# Designing a minibinder against a DUF4279 domain

The surface covered by the binder in this run combined a stretch of β-strands with neighboring loops, and was lined with both charged and aromatic side chains. It belonged to a DUF4279 domain-containing protein from Actinomycetes. All structures and binding changes were judged by computation, with nothing measured at the bench.

Target sequence: MHVNQYAYFALFSRSTSAAEMAAVLGLEPDEITVRGSRRTAPNAIPADHCWKIVCREPGLRVDEQVARIIERLAPHTAAIAALARSLDTENGRSGAVLEVVRCFNDRGAEQHDPSDATTEAPNLFGWHLSREVLDFLQATGAALDVDEYDMTPDHAED

Starting minibinder, 92 residues: MAGYYIILEREDEDRIFVRARRLDDPENRERKLILDIKTGEVVFLDEDDEDDEDDEEDEDLANLVWSALYILLDNGKDFSRRPKIPAVKYLR

Predicted complex (target, then binder):
């Protein structure tokens, strides 16, 4: 079983753009979302603007990805906390999230690469949050979300 | 704060069928909906909503499922090799 995973810290808003968030924080995002950029009617898709700092480097454990993200964010903790509180109040549900996305068997279960020894693929099971990370989440009011996708081919489960 | 177990399945070029269940529901009640990628319409198939008390929850679920769908599509997961994709995703 293989896990393709990445993590990001995100700020969400229905009214504040990623550019506005970047200006307030003094920190450029790695990735953004623009509310309604795919479709504006009948509902905006995506529903929110989003400002993200992302770690997508393959082969890292979740705790390694999170550590890299928090290292970049730590100097801006007070600004992030203030902005996150403003976003929560203004939008009622928008806020700060540390997100972990895990996709199981994403490489296609039938694909074999005989030149790429599977014994070199890291086992990415298990992860933890350090005290430093927990302190950051507490200070910014951020939630931790872990989203998981099962990409295993649909076999007969009958 | 609510988490959902969802299964996304492409019905045809334009439509995705979704089954969704709240993780914290002791009755394990399943919601069923169709997303139309072409029109942006969402149709809830569990039609017994004679009241509108759940409109905010329905909007939240629709937004969650759109988010999951576009995360998959943007990462090249077009359902051609995986007709059904189970996932767990949380509302923000």
């Amino acid at each position: 079983m293989h896990v393709n995973q990445y993590a990001y810290f995100a700020l969400f808003s229905r009214s504040t753009s990623a550019a506005e968030m970047a200006a307030v924080l003094g920190l450029e995002p790695d990735e953004i979302t623009v509310r309604g950029s795919r479709r504006t009617a009948p509902n905006a898709i995506p529903a929110d603007h989003c400002w993200k700092i992302v770690c997508r480097e393959p082969g890292l454990r979740v705790d390694e990805q999170v550590a890299r993200i928090i290292e970049r964010l730590a100097p801006h903790t007070a600004a992030i906390a203030a902005l996150a509180r403003s976003l929560d109040t203004e939008n009622g549900r928008s806020g700060a999230v540390l997100e972990v996305v895990r996709c199981f068997n994403d490489r296609g279960a039938e694909q074999h690469d005989p030149s790429d020894a599977t014994t070199e693929a890291p086992n990415l099971f298990g992860w933890h949050l350090s005290r430093e990370v927990l302190d950051f989440l507490q200070a910014t009011g951020a939630a931790l979300d872990v989203d998981e996708y099962d990409m295993t081919p649909d076999h007969a489960e009958d | 704060m609510a988490g959902y177990y969802i299964i996304l399945e492409r019905e045809d070029e334009d439509r995705i069928f979704v089954r969704a269940r709240r993780l914290d529901d002791p009755e394990n009640r399943e919601r069923k909906l169709i997303l139309d990628i072409k029109t942006g319409e969402v149709v809830f198939l569990d039609e017994d909503d004679e009241d509108d008390e759940d409109d905010e929850e329905d909007e939240d679920l629709a937004n969650l499922v759109w988010s999951a769908l576009y995360i998959l599509l943007d990462n090249g997961k077009d359902f051609s090799r995986r007709p059904k994709i189970p996932a767990v995703k949380y509302l923000r």

The binder's fifth strand ran along target residues Asp145 to Asp150, while its helix reached from the target's Tyr149 to loops bearing Arg14, Arg38 and Arg93. Each trial put substitutions into the best binder so far, called the baseline.

## Trial 1: W66Y, I85P, K89R

These substitutions sent computed binding sharply down. In the baseline, helix residue Trp66 lay against target Ile45, while on the fifth strand Ile85 touched target Met151 and Lys89 formed a salt bridge with target Asp147. Proline lacks a backbone NH and may have disturbed the strand, but the variant had no reliable placement in which to check this.

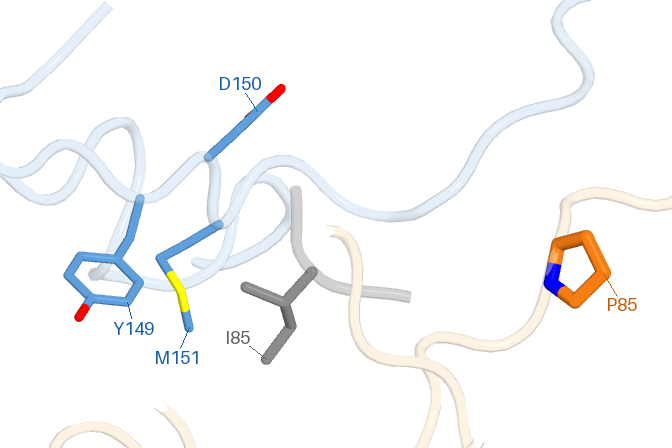
I85P near target Tyr149, Asp150 and Met151, with the variant laid onto the earlier pose, the old side chain gray, the new one orange and target residues blue. Here and below, any dashes link polar atoms that lie close in one sampled model; some don't hold up in repeat predictions, and the text doesn't count them.

## Trial 2: L72Y, K89E

The pair made a far poorer predicted binder. Helix residue Leu72 had rested on target Tyr149, and glutamate at binder position 89 reversed the charge facing target Asp147. Repulsion was a plausible cause, though the modelled arrangement was too uncertain to show new contacts.

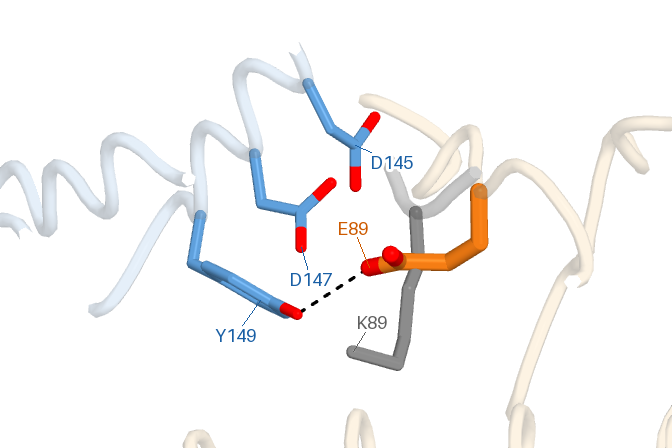
K89E beside target Asp145, Asp147 and Tyr149.

## Trial 3: D74E, V88K, Y90H

Computed binding went down with these changes. The binder's Glu74 kept the helix's salt bridge to target Arg38, and its Asn75 gained contact with target Cys103. However, strand positions 88 and 90 lost their backbone hydrogen bonds to target Glu148 and Asp147, suggesting that the strand's end had come loose.

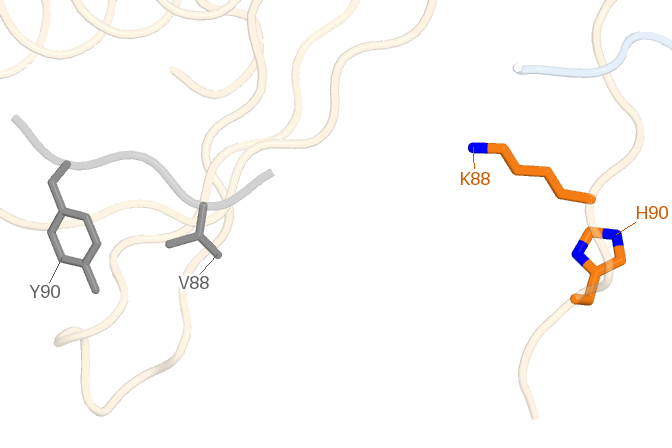
V88K and Y90H, with the old binder laid onto the new pose and no target residue close enough to draw.

## Trial 4: E41I, D74E, I85W

This variant was expected to be a much weaker binder. Glu41, on the binder's fourth strand, had touched target Pro42. Tryptophan at binder position 85 may have been too bulky beside target Met151, but without a dependable model of the complex, that remained a guess.

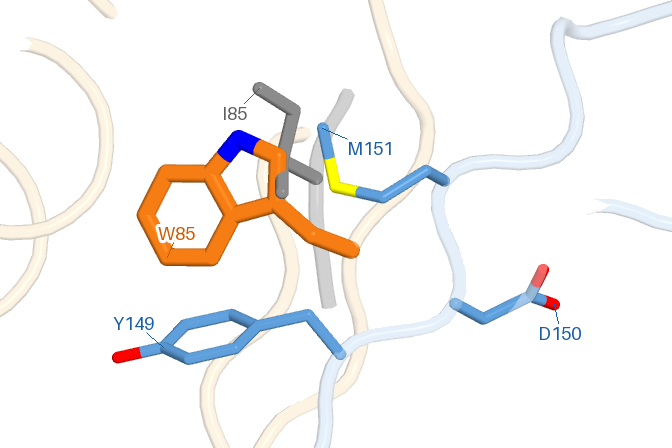
I85W next to target Tyr149, Asp150 and Met151.

## Trial 5: E41L, E59F, A68E

Together these were computed to be unfavorable. On the binder's helix, phenylalanine removed the charge that Glu59 had paired with target Arg14, and glutamate put a charge where Ala68 had met the ring of target Tyr149. The variant's placement was uncertain, leaving the cause open.

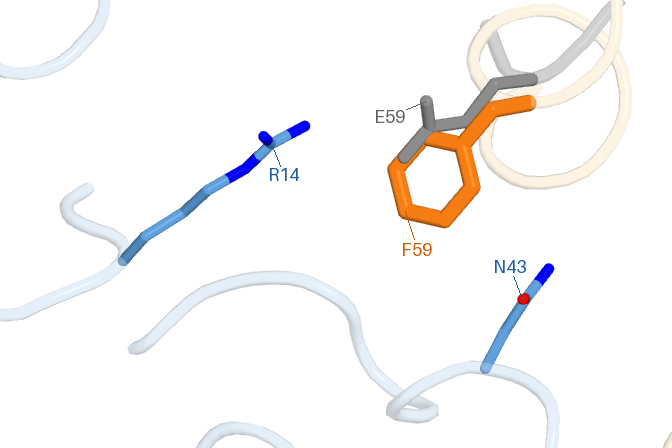
E59F with target Arg14 and Asn43.

## Trial 6: N63L, P86T, Y90K

The result was a poorer predicted binder. On the binder, Leu63 still touched target Ala47, Thr86 kept the backbone hydrogen bond to target Asp150, and Asn75 gained hydrogen bonds to target Tyr6 and Arg56. But Lys90 lost tyrosine's hold on target Asp145 and Asp147, and the binder's Asp60 parted from target Arg93. Those losses may have outweighed the gains.

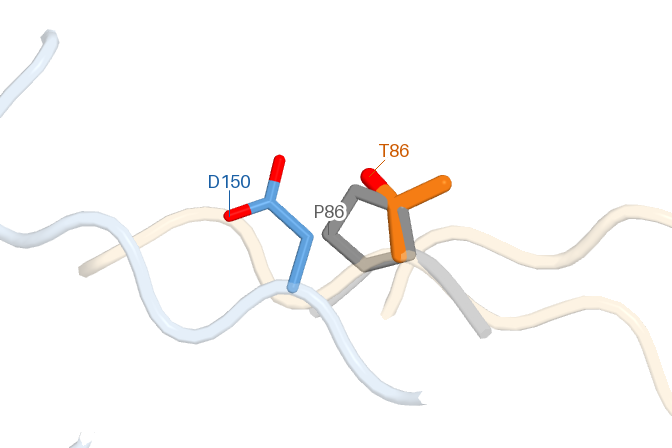
P86T alongside target Asp150.

## Trial 7: D60S, K89F, R92F

Computed binding fell steeply with this set. It removed the charges behind the salt bridges from binder Asp60 to target Arg93 and from binder Lys89 to target Asp147. It also replaced the binder's terminal Arg92, which had leaned on target Phe12. No trustworthy arrangement emerged to show whether a new ring could compensate.

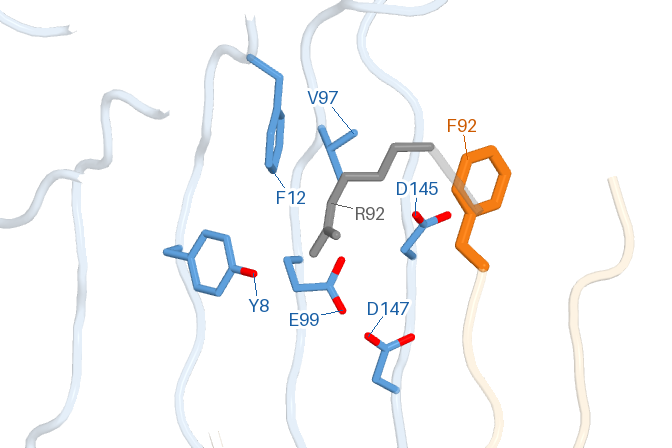
R92F near target Phe12, Val97 and Glu99, with the variant laid onto the earlier pose.

## Trial 8: N75Q, I85L

These two were computed to be strongly unfavorable. Helix residue Asn75 had only grazed target Tyr6 and Arg56, and leucine kept binder position 85 hydrophobic. The variant could not be placed with confidence, and the old contacts did not explain so large a drop.

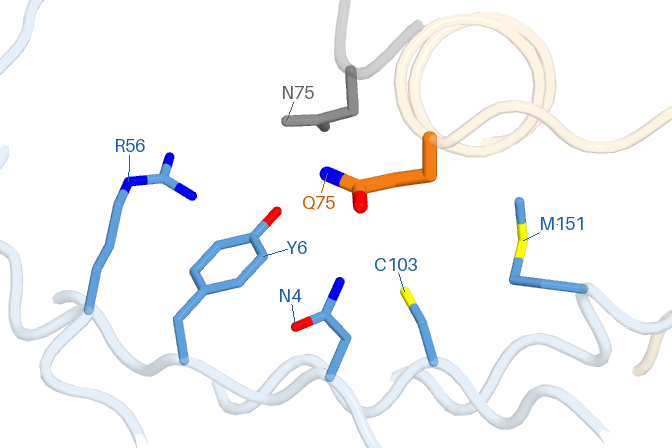
N75Q among target Asn4, Tyr6, Arg56 and Cys103.

## Trial 9: K77F, R92Q

Computed binding went up, and this pair entered the baseline. In the loop after the binder's helix, Phe77 gave up lysine's salt bridge to target Asp106 but stayed against target Met151, whose flexible, nonpolar side chain suits an aromatic neighbor. The binder's Gln92 still touched target Phe12. Neither positive charge seemed necessary, although the credit could not be divided.

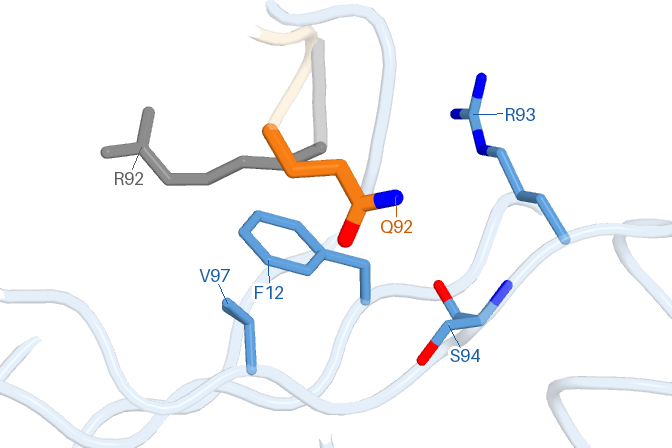
R92Q near target Phe12, Arg93, Ser94 and Val97, with the old binder laid onto the new pose.

## Trial 10: A2K, N63S, L72F

Against the new baseline, this was a much poorer predicted binder. Binder position 2 stayed clear of the target, Ser63 touched target Ala47, and Phe72 met target Tyr149 and Met151 as leucine had. Yet the binder shifted: its Glu59 reached target Arg35 and Asn43, and its Ile85 left target Met151. Which substitution caused the shift was unclear.

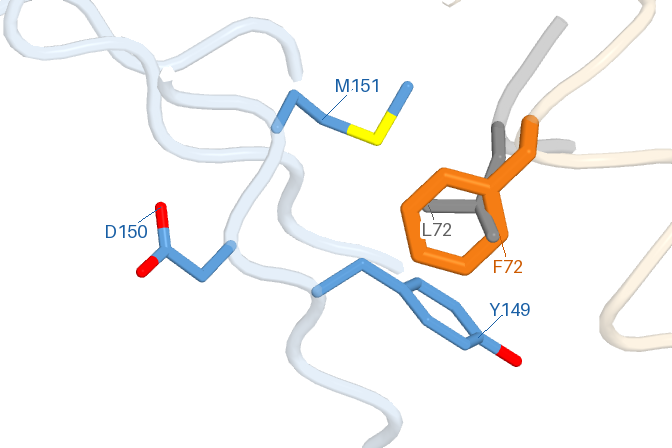
L72F against target Tyr149, Asp150 and Met151.

## Trial 11: G40Q, A62P, K89P

The three changes were expected to give a weaker binder. Gln40, on the fourth strand, gained contacts with target Ala41 and Asn43, but the binder's Pro89 lost lysine's salt bridge to target Asp147. The binder's Pro62 had no lasting target contact, though proline could have strained the helix.

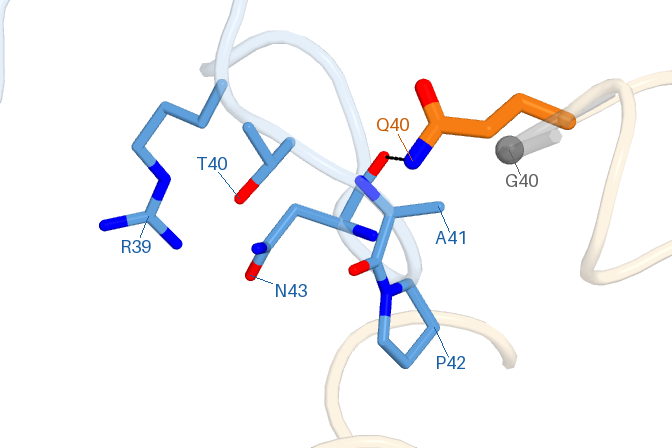
G40Q beside the target loop from Arg39 to Asn43.

## Trial 12: I71F, P86S, Y90H

This combination was computed to be favorable and became the baseline. In the helix, Ile71 had touched target Val101 and Tyr149; phenylalanine also reached target Tyr6 and Cys103, apparently filling that hydrophobic patch more fully. The binder's Ala68 lost contact with target Tyr149, and its Leu72 with target Met151.

Binder positions 86 and 90 had been loosely engaged since trial 9. Now Ser86 formed a backbone hydrogen bond with target Asp150, while His90 touched target Asp145 and hydrogen-bonded to target Val146 and Asp147. The same histidine had been detached in trial 3, so its fit seemed to depend on the accompanying substitutions.

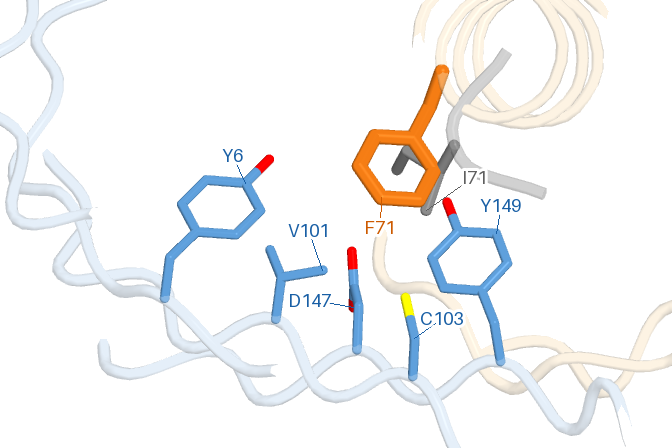
I71F among target Tyr6, Val101, Cys103 and Tyr149.

## Trial 13: L72F, I85T

Computed binding was essentially unchanged, so the baseline stayed. The binder's Phe72 added contact with target Met151, and its Thr85 traded nonpolar contacts for a hydrogen bond to the backbone of target Asp150. Binder Lys89 gained a hydrogen bond to target Tyr149, while binder Arg82 exchanged its hydrogen bond to target Met151 for a salt bridge with Asp150. Gains and losses appeared to cancel.

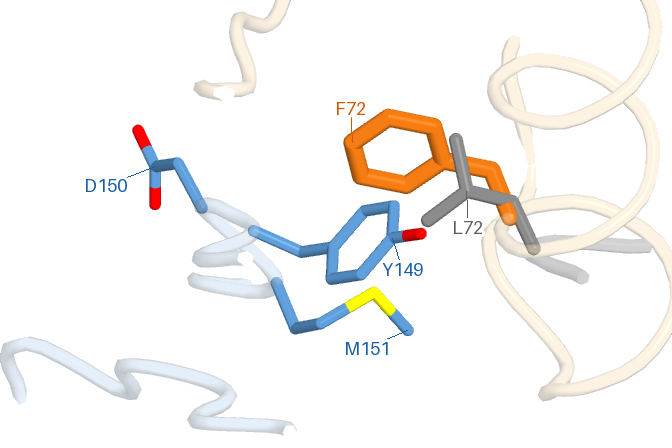
L72F with target Tyr149, Asp150 and Met151.

## Trial 14: T39S, D74K, S86A

A large drop in computed binding followed these substitutions. The binder's Ala86 kept the backbone bond to target Asp150, but its Lys74 lost the salt bridge to target Arg38, which a positive charge would tend to repel. Binder loop residues 38 and 39 both let go of target Arg39, and the helix lost contacts with target Ile45 and Ala47 while gaining others with Pro42.

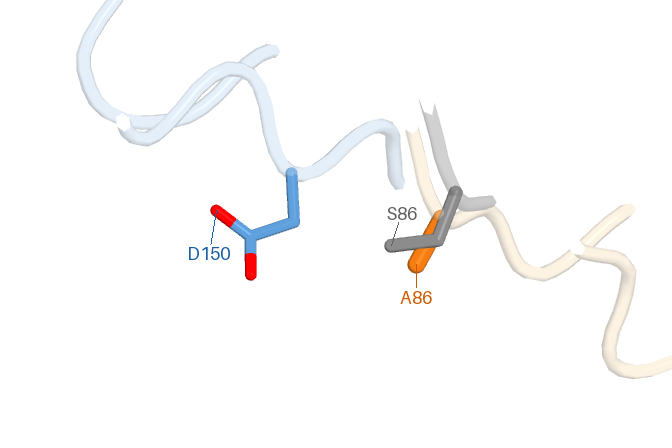
S86A next to target Asp150.

## Trial 15: E59Q, Y70V, R82K

This set was computed to be roughly neutral and was not kept. On the helix, Gln59 swapped the salt bridge with target Arg14 for a hydrogen bond to target Asn43, and the smaller Val70 kept target Arg38 but lost Ile45. In the binder's loop, Lys82 hydrogen-bonded to the backbone of target Thr152, where arginine had bonded to Met151. These positions seemed tolerant, unless opposing effects cancelled.

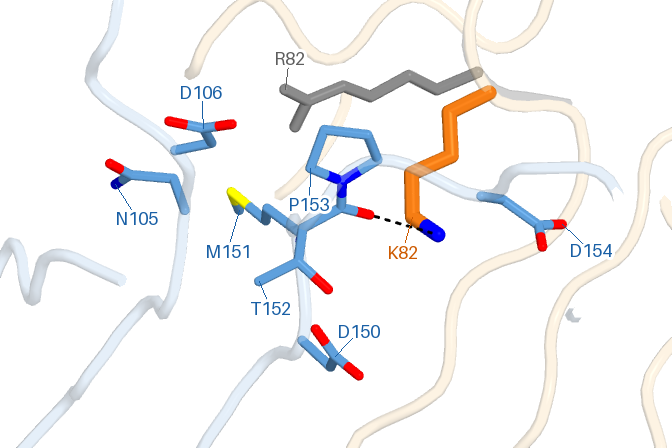
R82K near target Met151, Thr152, Pro153 and Asp154.

## Trial 16: L72F, R82N, I85T

This variant was a better predicted binder and became the baseline. Phe72 and Thr85 repeated their contacts from trial 13, so comparing the two trials isolated R82N as the helpful change in that setting. The binder's Arg82 had lain against target Met151 and Pro153; asparagine instead hydrogen-bonded to the backbone of target Thr152 and touched Asp154. A short polar side chain may have fitted this loop with less loss of flexibility.

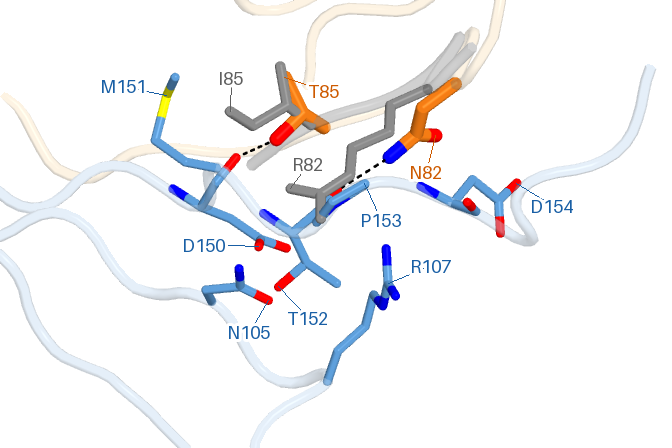
R82N and I85T beside target Asp150, Met151, Thr152 and Asp154.

## The final design

The best design came from trial 16 and carried I71F, L72F, K77F, R82N, I85T, P86S, Y90H and R92Q. It was a far better predicted binder than the start, with a confidently modelled interface.

Final sequence: MAGYYIILEREDEDRIFVRARRLDDPENRERKLILDIKTGEVVFLDEDDEDDEDDEEDEDLANLVWSALYFFLDNGFDFSRNPKTSAVKHLQ

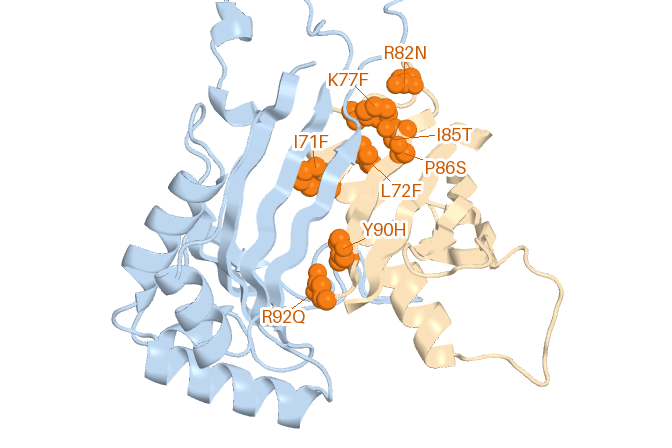
The final complex, with the target pale blue, the binder pale orange and the side chains that differ from the start as orange spheres.

## What this target wants

The predictions favored a binder strand paired with the target's, through backbone hydrogen bonds from positions 86, 88 and 90 to target Asp150, Glu148 and Asp147. The preferred strand carried threonine at 85, serine at 86, valine at 88, lysine at 89 and histidine at 90, with asparagine at 82 in the preceding loop. Every variant replacing binder Lys89 fared worse, even with arginine, though each carried other changes.

The favored design also covered the target's Tyr6, Val101, Cys103, Tyr149 and Met151 with phenylalanines at binder positions 71, 72 and 77, although Phe72 showed no benefit of its own. It kept Trp66 against target Ile45, and the acidic Asp60 and Asp74 facing target Arg93 and Arg38.

The predictions argued against reversing the charge at binder position 74 or 89, adding proline to the helix or pairing strand, and placing leucine or tryptophan at 85. Each of these warnings rested on substitutions tested in combination.